Interviewer: An arginine on one target helix lies between loops from both antibody chains. The target is a bacterial Nif11 domain-containing protein, and the binder is an antibody Fv, numbered sequentially along each chain.

Target: MAREGSGGLLPEGESLRRALRWLDERAREAPNVDRAGAIAEAGRRFDLTPLEEEFLIRSWRSPGAAGG

Starting design: VH: EVQLVESGGGLVQPGGSLRLSCAASGFTFSIYFMNWVRQAPGKGLEWVGQIRSKSFGGTTHYAESVKGRFTISRDDSKNSLYLQMNSLKTEDTAVYYCARQDVNGPEPFEYWGQGTTVTVSS VL: DIVMTQTPLSLSVTPGQPASISCKSSQSIVDIYGTNFLNWVLQKPGQSPQRLIYEASNRASGVPDRFSGSGSGTDFTLKISRVEAEDVGVYYCMQDFFPYTFGQGTKLEIK

Structure prediction before any mutation:
């Protein structure tokens, strides 16, 4: 029920797109940034839902930084 | 060396309450999400809920079957995870596992505890 | 919630023979990058669950290469190329797109 039964499993929206752009830019500027910390900051900055945060946690690939 | 040890299980009547603990060691507990997963006798695994790390707001999330009755908390200074279970029903009878979730890794639930048994019976 | 459906629920296999387990999700669990949020977990008799496969096809560390996973979207398969006695247990698929759900389990036995 919680997912409303819409077509896509994974979230899509303007806040998430902004968060992805911000994360990509942040990783280029500071390649050694803590991945989990950056995602948590994006969640606060763009008011991401728990589902949107889980998507970033599982799917965001830093362009030039090693994870955690 | 990573260890998760559940405790607090036992026999309780329907409508009762019970508090489970999960003691963690061998890793930096505060940066991990933690989950509870249960298994009714002879049945499959069922995710119960999650508590996130402080950096993700420490938020809690629950399966629909337990919302409003169960509360997950953590004490990072004691490396401990808790599950407060209220208004227990016979269908809550299960072995309860805690499981660690590494936010930076691709694998969910890398490590599981050995479980603690909760029996809800009149 | 996303429902995960496994078939068969029970499987009896002669040692050395292959085994195959199907898992279907009620909704797509692949993201826009092609990552499938599908995991396989094994619970051996009397033990806690242990990781087996993540992202549909990647073996977790220490998992023998006779285990392989495949599939995408809604249809996933776990294969064991040659079943051994140590493979006995219950196999669960699990989707880890939030919130998490498990299949019913497939019990593997040696006949």
């Amino acid at each position: 029920m919680a997912r409303e039964g819409s077509g896509g499993l994974l979230p899509e929206g303007e806040s998430l797109r902004r968060a992805l752009r911000w994360l990509d830019e942040r990783a280029r500027e500071a390649p050694n940034v803590d991945r989990a910390g950056a995602i948590a900051e994006a969640g606060r900055r763009f008011d991401l839902t728990p589902l949107e945060e889980e998507f970033l946690i599982r799917s965001w690939r830093s362009p030039g930084a090693a994870g955690g | 060396e990573v260890q998760l040890v559940e405790s607090g299980g036992g026999l309780v009547q329907p409508g009762g309450s019970l508090r489970l603990s999960c003691a963690a060691s061998g890793f930096t507990f505060s940066i991990y999400f933690m989950n509870w997963v249960r298994q009714a006798p002879g049945k499959g695994l069922e995710w119960v809920g999650q508590i996130r790390s402080k950096s993700f707001g420490g938020t809690t999330h629950y399966a629909e079957s337990v919302k409003g009755r169960f509360t997950i908390s953590r004490d990072d200074s004691k490396n401990s995870l808790y599950l407060q279970m209220n208004s227990l029903k016979t269908e809550d009878t299960a072995v309860y596992y805690c499981a660690r979730q590494d936010v930076n890794g691709p694998e969910p639930f890398e490590y599981w505890g050995q479980g603690t048994t909760v029996t809800v019976s009149s | 919630d996303i429902v995960m459906t496994q078939t068969p629920l029970s499987l009896s296999v002669t040692p050395g023979q292959p085994a195959s387990i199907s898992c279907k999700s009620s909704q797509s669990i692949v993201d826009i990058y092609g990552t499938n949020f599908l995991n396989w977990v094994l619970q051996k008799p009397g033990q806690s669950p242990q990781r087996l496969i993540y992202e549909a096809s990647n073996r977790a560390s220490g998992v023998p290469d006779r285990f392989s996973g495949s599939g995408s979207g809604t249809d996933f398969t776990l294969k064991i190329s040659r079943v051994e006695a140590e493979d006995v247990g219950v196999y669960y698929c699990m989707q880890d797109f939030f919130p998490y759900t498990f299949g019913q389990g497939t019990k593997l036995e040696i006949k």

What surrounds that arginine?

Designer: Target R58 shares its helix with E54 and I57, while target A36, I39 and A40 form a hydrophobic patch nearby. All structures and binding changes here are computed, not measured.

Interviewer: Heavy-chain F56 covers that patch and target I57, and light-chain Y33 rests on target F55 and S59. What do F56->M and Y33->L do together?

Designer: Computed binding goes down sharply, and the variant has no reliable placement on the target. Losing aromatic packing may be responsible, but the two edits cannot be separated.

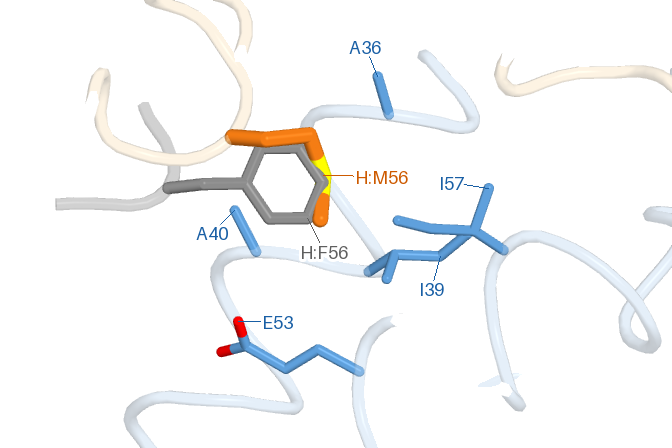
Heavy-chain F56->M, old side chain gray and new orange, with target A36, I39, A40, E53 and I57 in blue. Only one of the repeated predictions is pictured each time, with dashes for its possible hydrogen bonds; only those that persist from model to model count as bonds in the text.

Interviewer: Light-chain P99 has no consistent target contact. What about P99->L?

Designer: It is predicted to impair binding severely. No dependable pose emerges, perhaps because proline's restricted backbone shapes CDR-L3 and positions its neighbors.

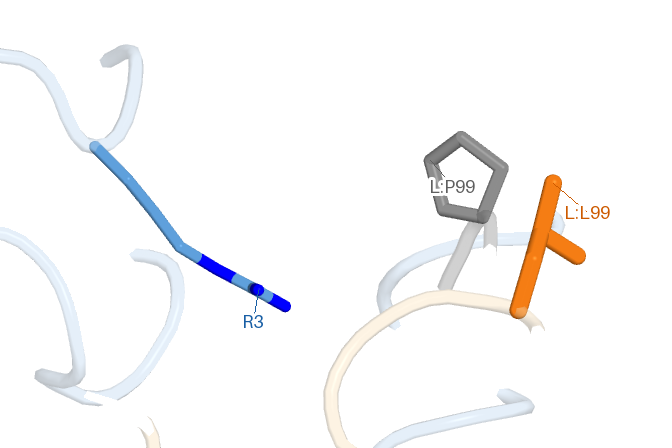
Light-chain P99->L with target R3.

Interviewer: Suppose heavy-chain F56->Y, on the hydrophobic patch, accompanies heavy-chain P108->D, where proline grazes target R58?

Designer: Computed binding goes down. The tyrosine hydrogen-bonds to target R35 and the aspartate pairs with R58, but the pose shifts, losing contacts with target I39, A40 and R44. Those losses may outweigh the new polar contacts.

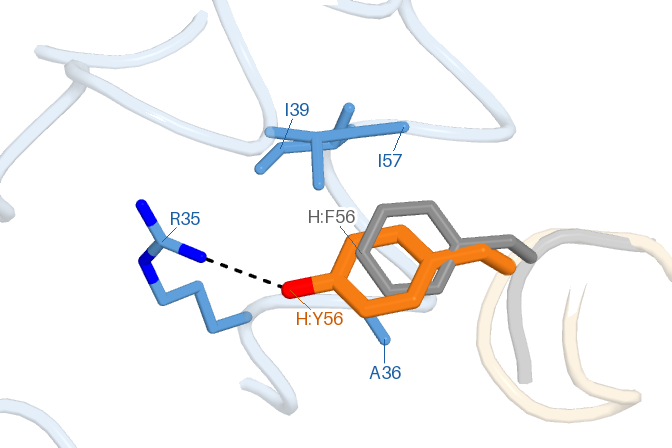
Heavy-chain F56->Y with target R35, A36, I39 and I57, the old binder laid onto the new pose.

Interviewer: And heavy-chain F56->V alone, on that same patch?

Designer: That is predicted to impair binding greatly, leaving no trustworthy pose. Valine is hydrophobic, but probably too short to bridge the patch and target I57.

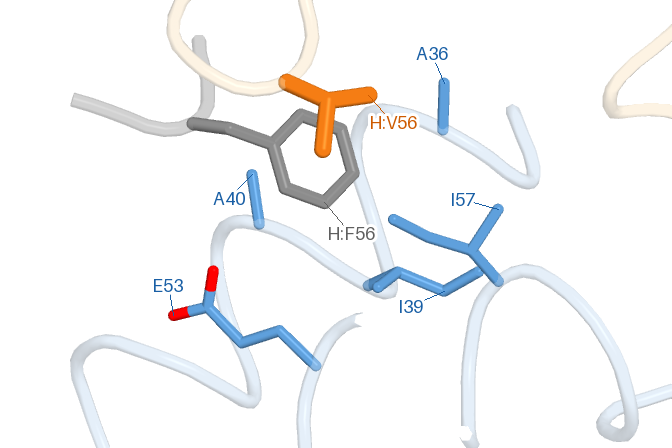
Heavy-chain F56->V with target A36, I39, A40, E53 and I57.

Interviewer: Light-chain I29 just brushes target L9. How does I29->L fare?

Designer: Computed binding holds about level, so the start remains the best design so far. Leucine makes no lasting contact, suggesting that the original touch matters little.

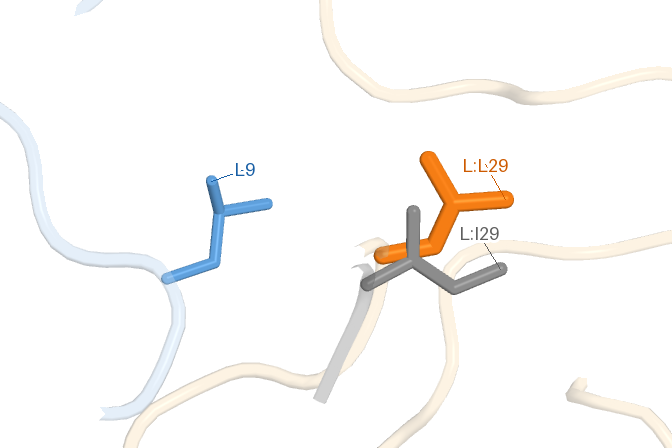
Light-chain I29->L with target L9.

Interviewer: Heavy-chain S55 hydrogen-bonds through its backbone to target R44. What happens with S55->L?

Designer: It is predicted to improve binding and is carried forward. Leucine keeps that bond and settles against target A36, G37 and A40. Covering more nonpolar surface probably outweighs a lost hydrogen bond from heavy-chain N104 to target A36.

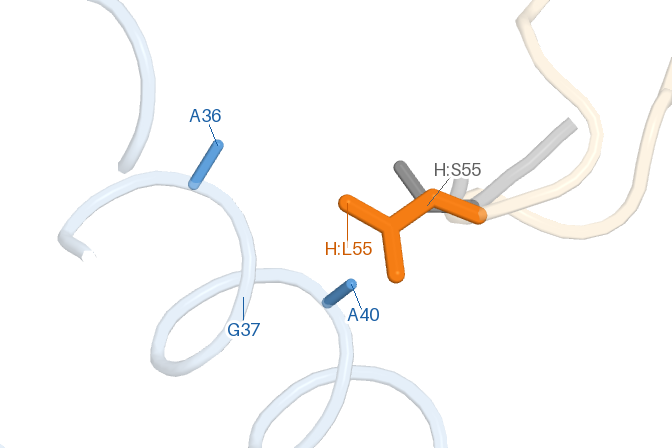
Heavy-chain S55->L with target A36, G37 and A40.

Interviewer: Light-chain D96 forms a salt bridge with target R58, and light-chain Y100 hydrogen-bonds to target E54. What about D96->Y with Y100->F?

Designer: Computed binding goes up, and both edits join the best design so far. Tyrosine lies against target R58 and phenylalanine against E54. The backbones of heavy-chain D102 and G105 gain hydrogen bonds to that arginine, while light-chain I32 and F97 lose contact with target G8 and L51, respectively. A ring plus backbone bonds may suit the arginine better than the salt bridge, though neither edit earns the credit alone.

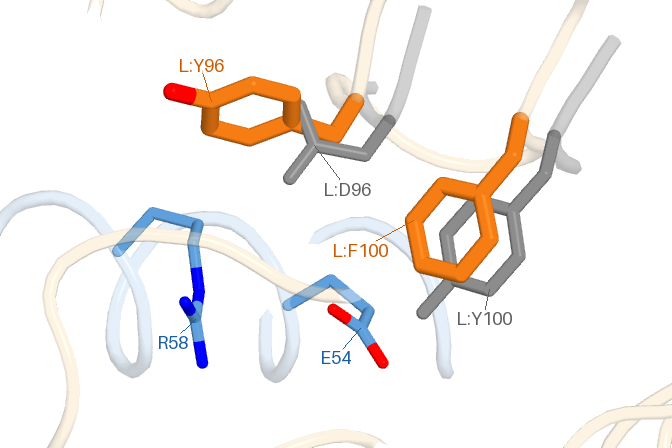
Light-chain D96->Y and Y100->F with target E54 and R58.

Interviewer: Heavy-chain R52 forms salt bridges with target E53 and E54, touches P50 and hydrogen-bonds to its backbone. What does R52->Y do?

Designer: This variant is predicted to impair binding. Tyrosine contacts and hydrogen-bonds to target E54, but a neutral ring presumably cannot replace a positive charge between two glutamates.

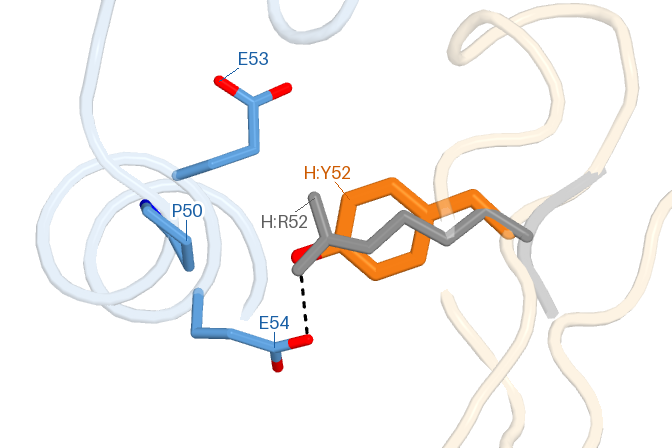
Heavy-chain R52->Y with target P50, E53 and E54.

Interviewer: Light-chain P99 still lacks a stable target contact. What follows from P99->G?

Designer: Computed binding goes down steeply. Glycine only skims target L51 and R58, heavy-chain D102 and G105 lose their bonds to that arginine, and light-chain F98 leaves target E54. Both replacements of this proline point to a role in holding the loop's shape.

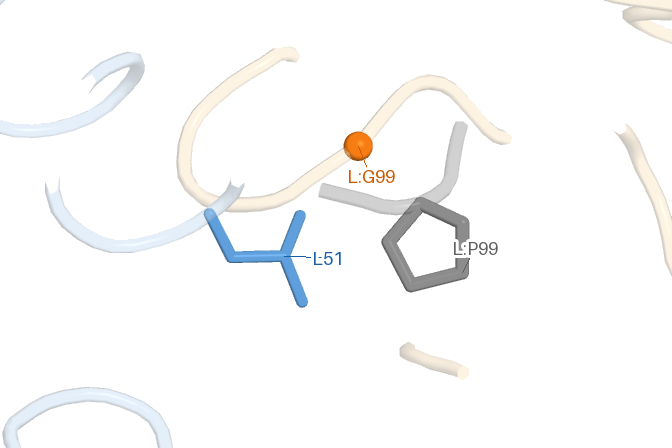
Light-chain P99->G with target L51.

Interviewer: Light-chain V30 and target L9 share a backbone hydrogen bond. And with V30->L?

Designer: Predicted binding is essentially unchanged, and valine stays. Leucine adds contact with target G7 and G8 and preserves the bond, which probably depends little on the side chain.

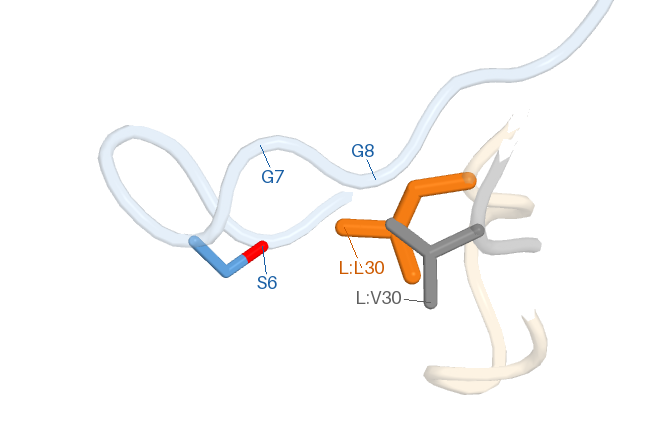
Light-chain V30->L with target S6, G7 and G8.

Interviewer: Light-chain D31 touches and hydrogen-bonds to target S59. What does D31->Y change?

Designer: Computed binding hardly moves, so the edit is dropped. Tyrosine trades that bond for packing against target L9 and F55, apparently an even exchange.

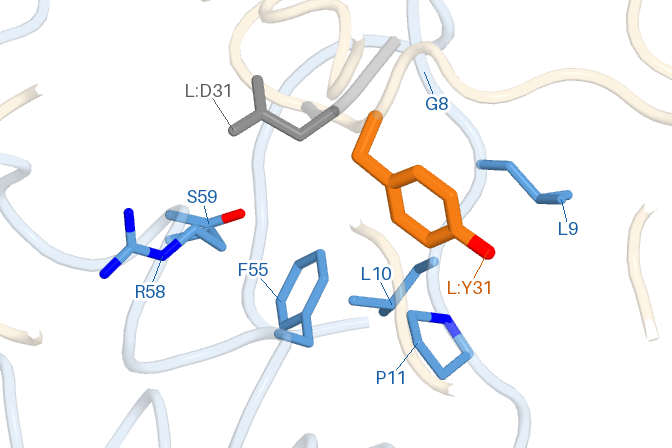
Light-chain D31->Y with target residues including L9, F55 and S59.

Interviewer: How about light-chain I32->L, where isoleucine sits against target L10 and F55?

Designer: Modelled binding is much the same, and isoleucine remains. Leucine reaches the same two residues, so either hydrophobic shape seems to serve.

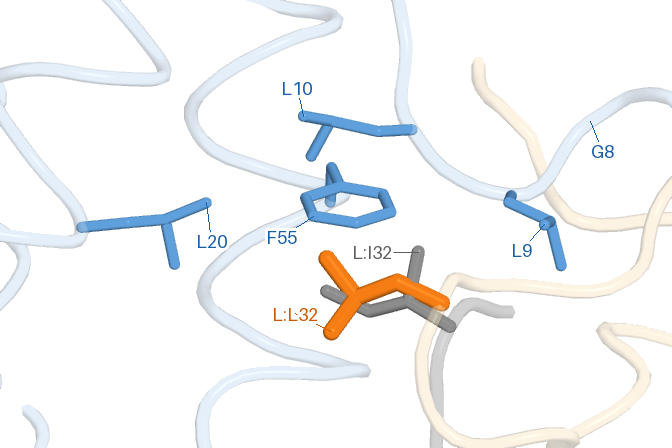
Light-chain I32->L with target G8, L9, L10, L20 and F55.

Interviewer: Heavy-chain G105 makes a backbone hydrogen bond to target R58. What comes of G105->F?

Designer: It is predicted to impair binding. The bond survives and heavy-chain P106 adds another, so the contacts don't explain the decline. This loop may need glycine's flexibility.

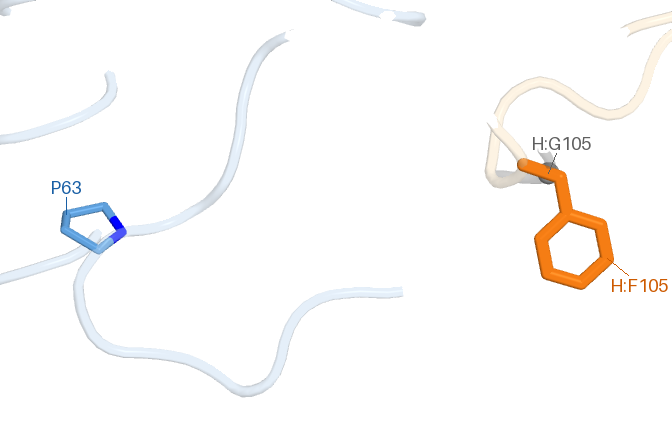
Heavy-chain G105->F with target P63.

Interviewer: Heavy-chain N104 lightly contacts target R35, A36 and P63, while light-chain D31 bonds to target S59. What about N104->D with D31->N?

Designer: Computed binding stays roughly level, and neither edit is kept. Aspartate forms a salt bridge with target R35, and asparagine keeps the S59 bond while reaching target F55. Light-chain F97 loses target L9, possibly offsetting those gains.

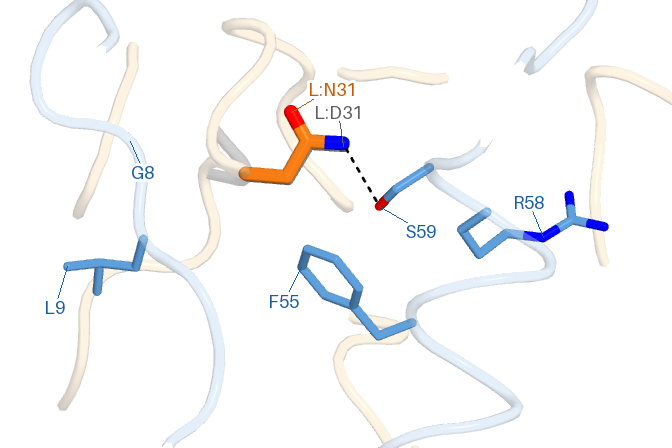
Light-chain D31->N with target G8, L9, F55, R58 and S59.

Interviewer: Heavy-chain P106 grazes target R58, and light-chain Y33 leans on target S59. How do P106->L and Y33->R fare together?

Designer: With this pair, computed binding goes down. Leucine scarcely reaches target R58, and the new arginine keeps contact with target S59, bonding to its backbone. Lost loop rigidity or added charge near target arginines could be the cost, but the contacts don't settle it.

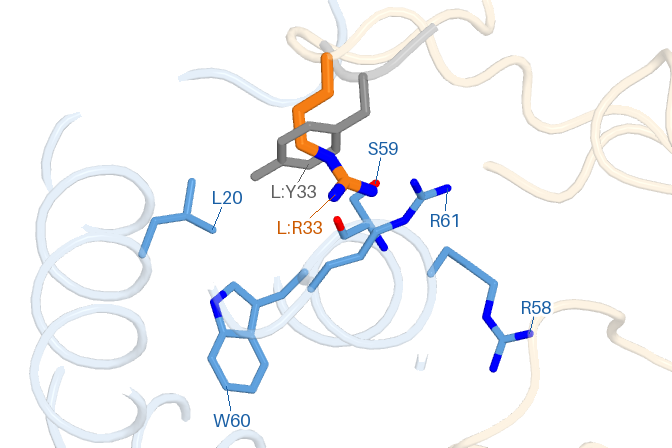
Light-chain Y33->R with target L20, R58, S59, W60 and R61.

Interviewer: And light-chain D31->N alone, where aspartate bonds to target S59?

Designer: Predicted binding is about the same, so aspartate stays. Asparagine retains the bond and adds contact with target F55, suggesting that the negative charge is dispensable.

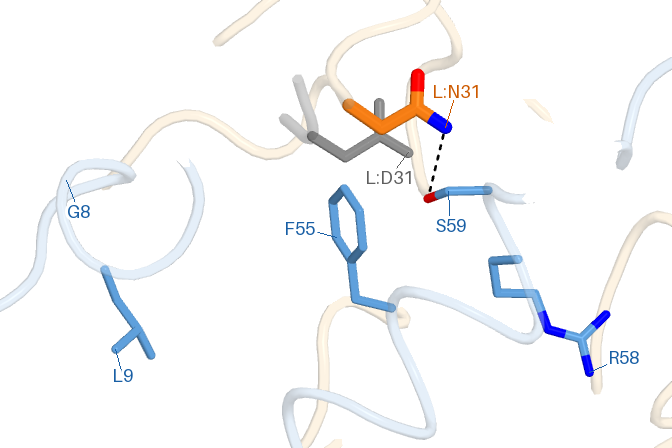
Light-chain D31->N with target G8, L9, F55, R58 and S59.

Interviewer: Which design comes out best overall?

Designer: The one carrying heavy-chain S55->L with light-chain D96->Y and Y100->F. Together they are predicted to improve binding greatly over the start, with a confidently modelled interface.

Final design: VH: EVQLVESGGGLVQPGGSLRLSCAASGFTFSIYFMNWVRQAPGKGLEWVGQIRSKLFGGTTHYAESVKGRFTISRDDSKNSLYLQMNSLKTEDTAVYYCARQDVNGPEPFEYWGQGTTVTVSS VL: DIVMTQTPLSLSVTPGQPASISCKSSQSIVDIYGTNFLNWVLQKPGQSPQRLIYEASNRASGVPDRFSGSGSGTDFTLKISRVEAEDVGVYYCMQYFFPFTFGQGTKLEIK

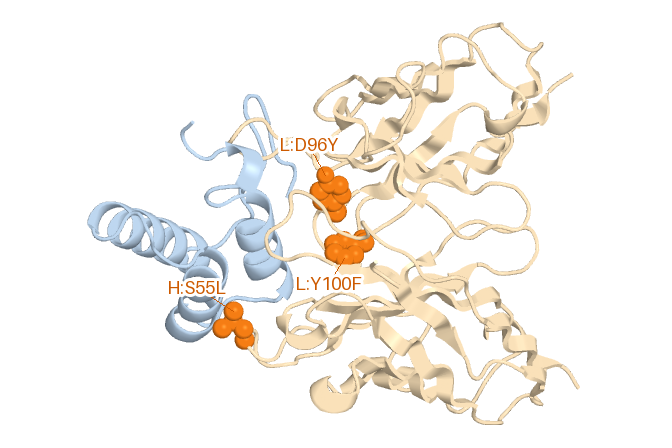
The final complex, target pale blue and binder pale orange, with side chains that differ from the start as orange spheres.

Interviewer: So what does this target want from a binder?

Designer: The predictions favor large hydrophobic side chains over the target patch from A36 to A40, supplied by heavy-chain L55 and F56, and a positive charge beside target E53 and E54, supplied by heavy-chain R52. Around target R58 and E54, they favor light-chain Y96 and F100 as an aromatic pair, with heavy-chain backbone hydrogen bonds holding the arginine.

Light-chain positions 29 to 32 tolerate the replacements tried, without predicted gain. The predictions argue against shrinking heavy-chain F56, removing the charge of heavy-chain R52, or replacing light-chain P99 or heavy-chain G105, whose value probably lies in shaping their loops.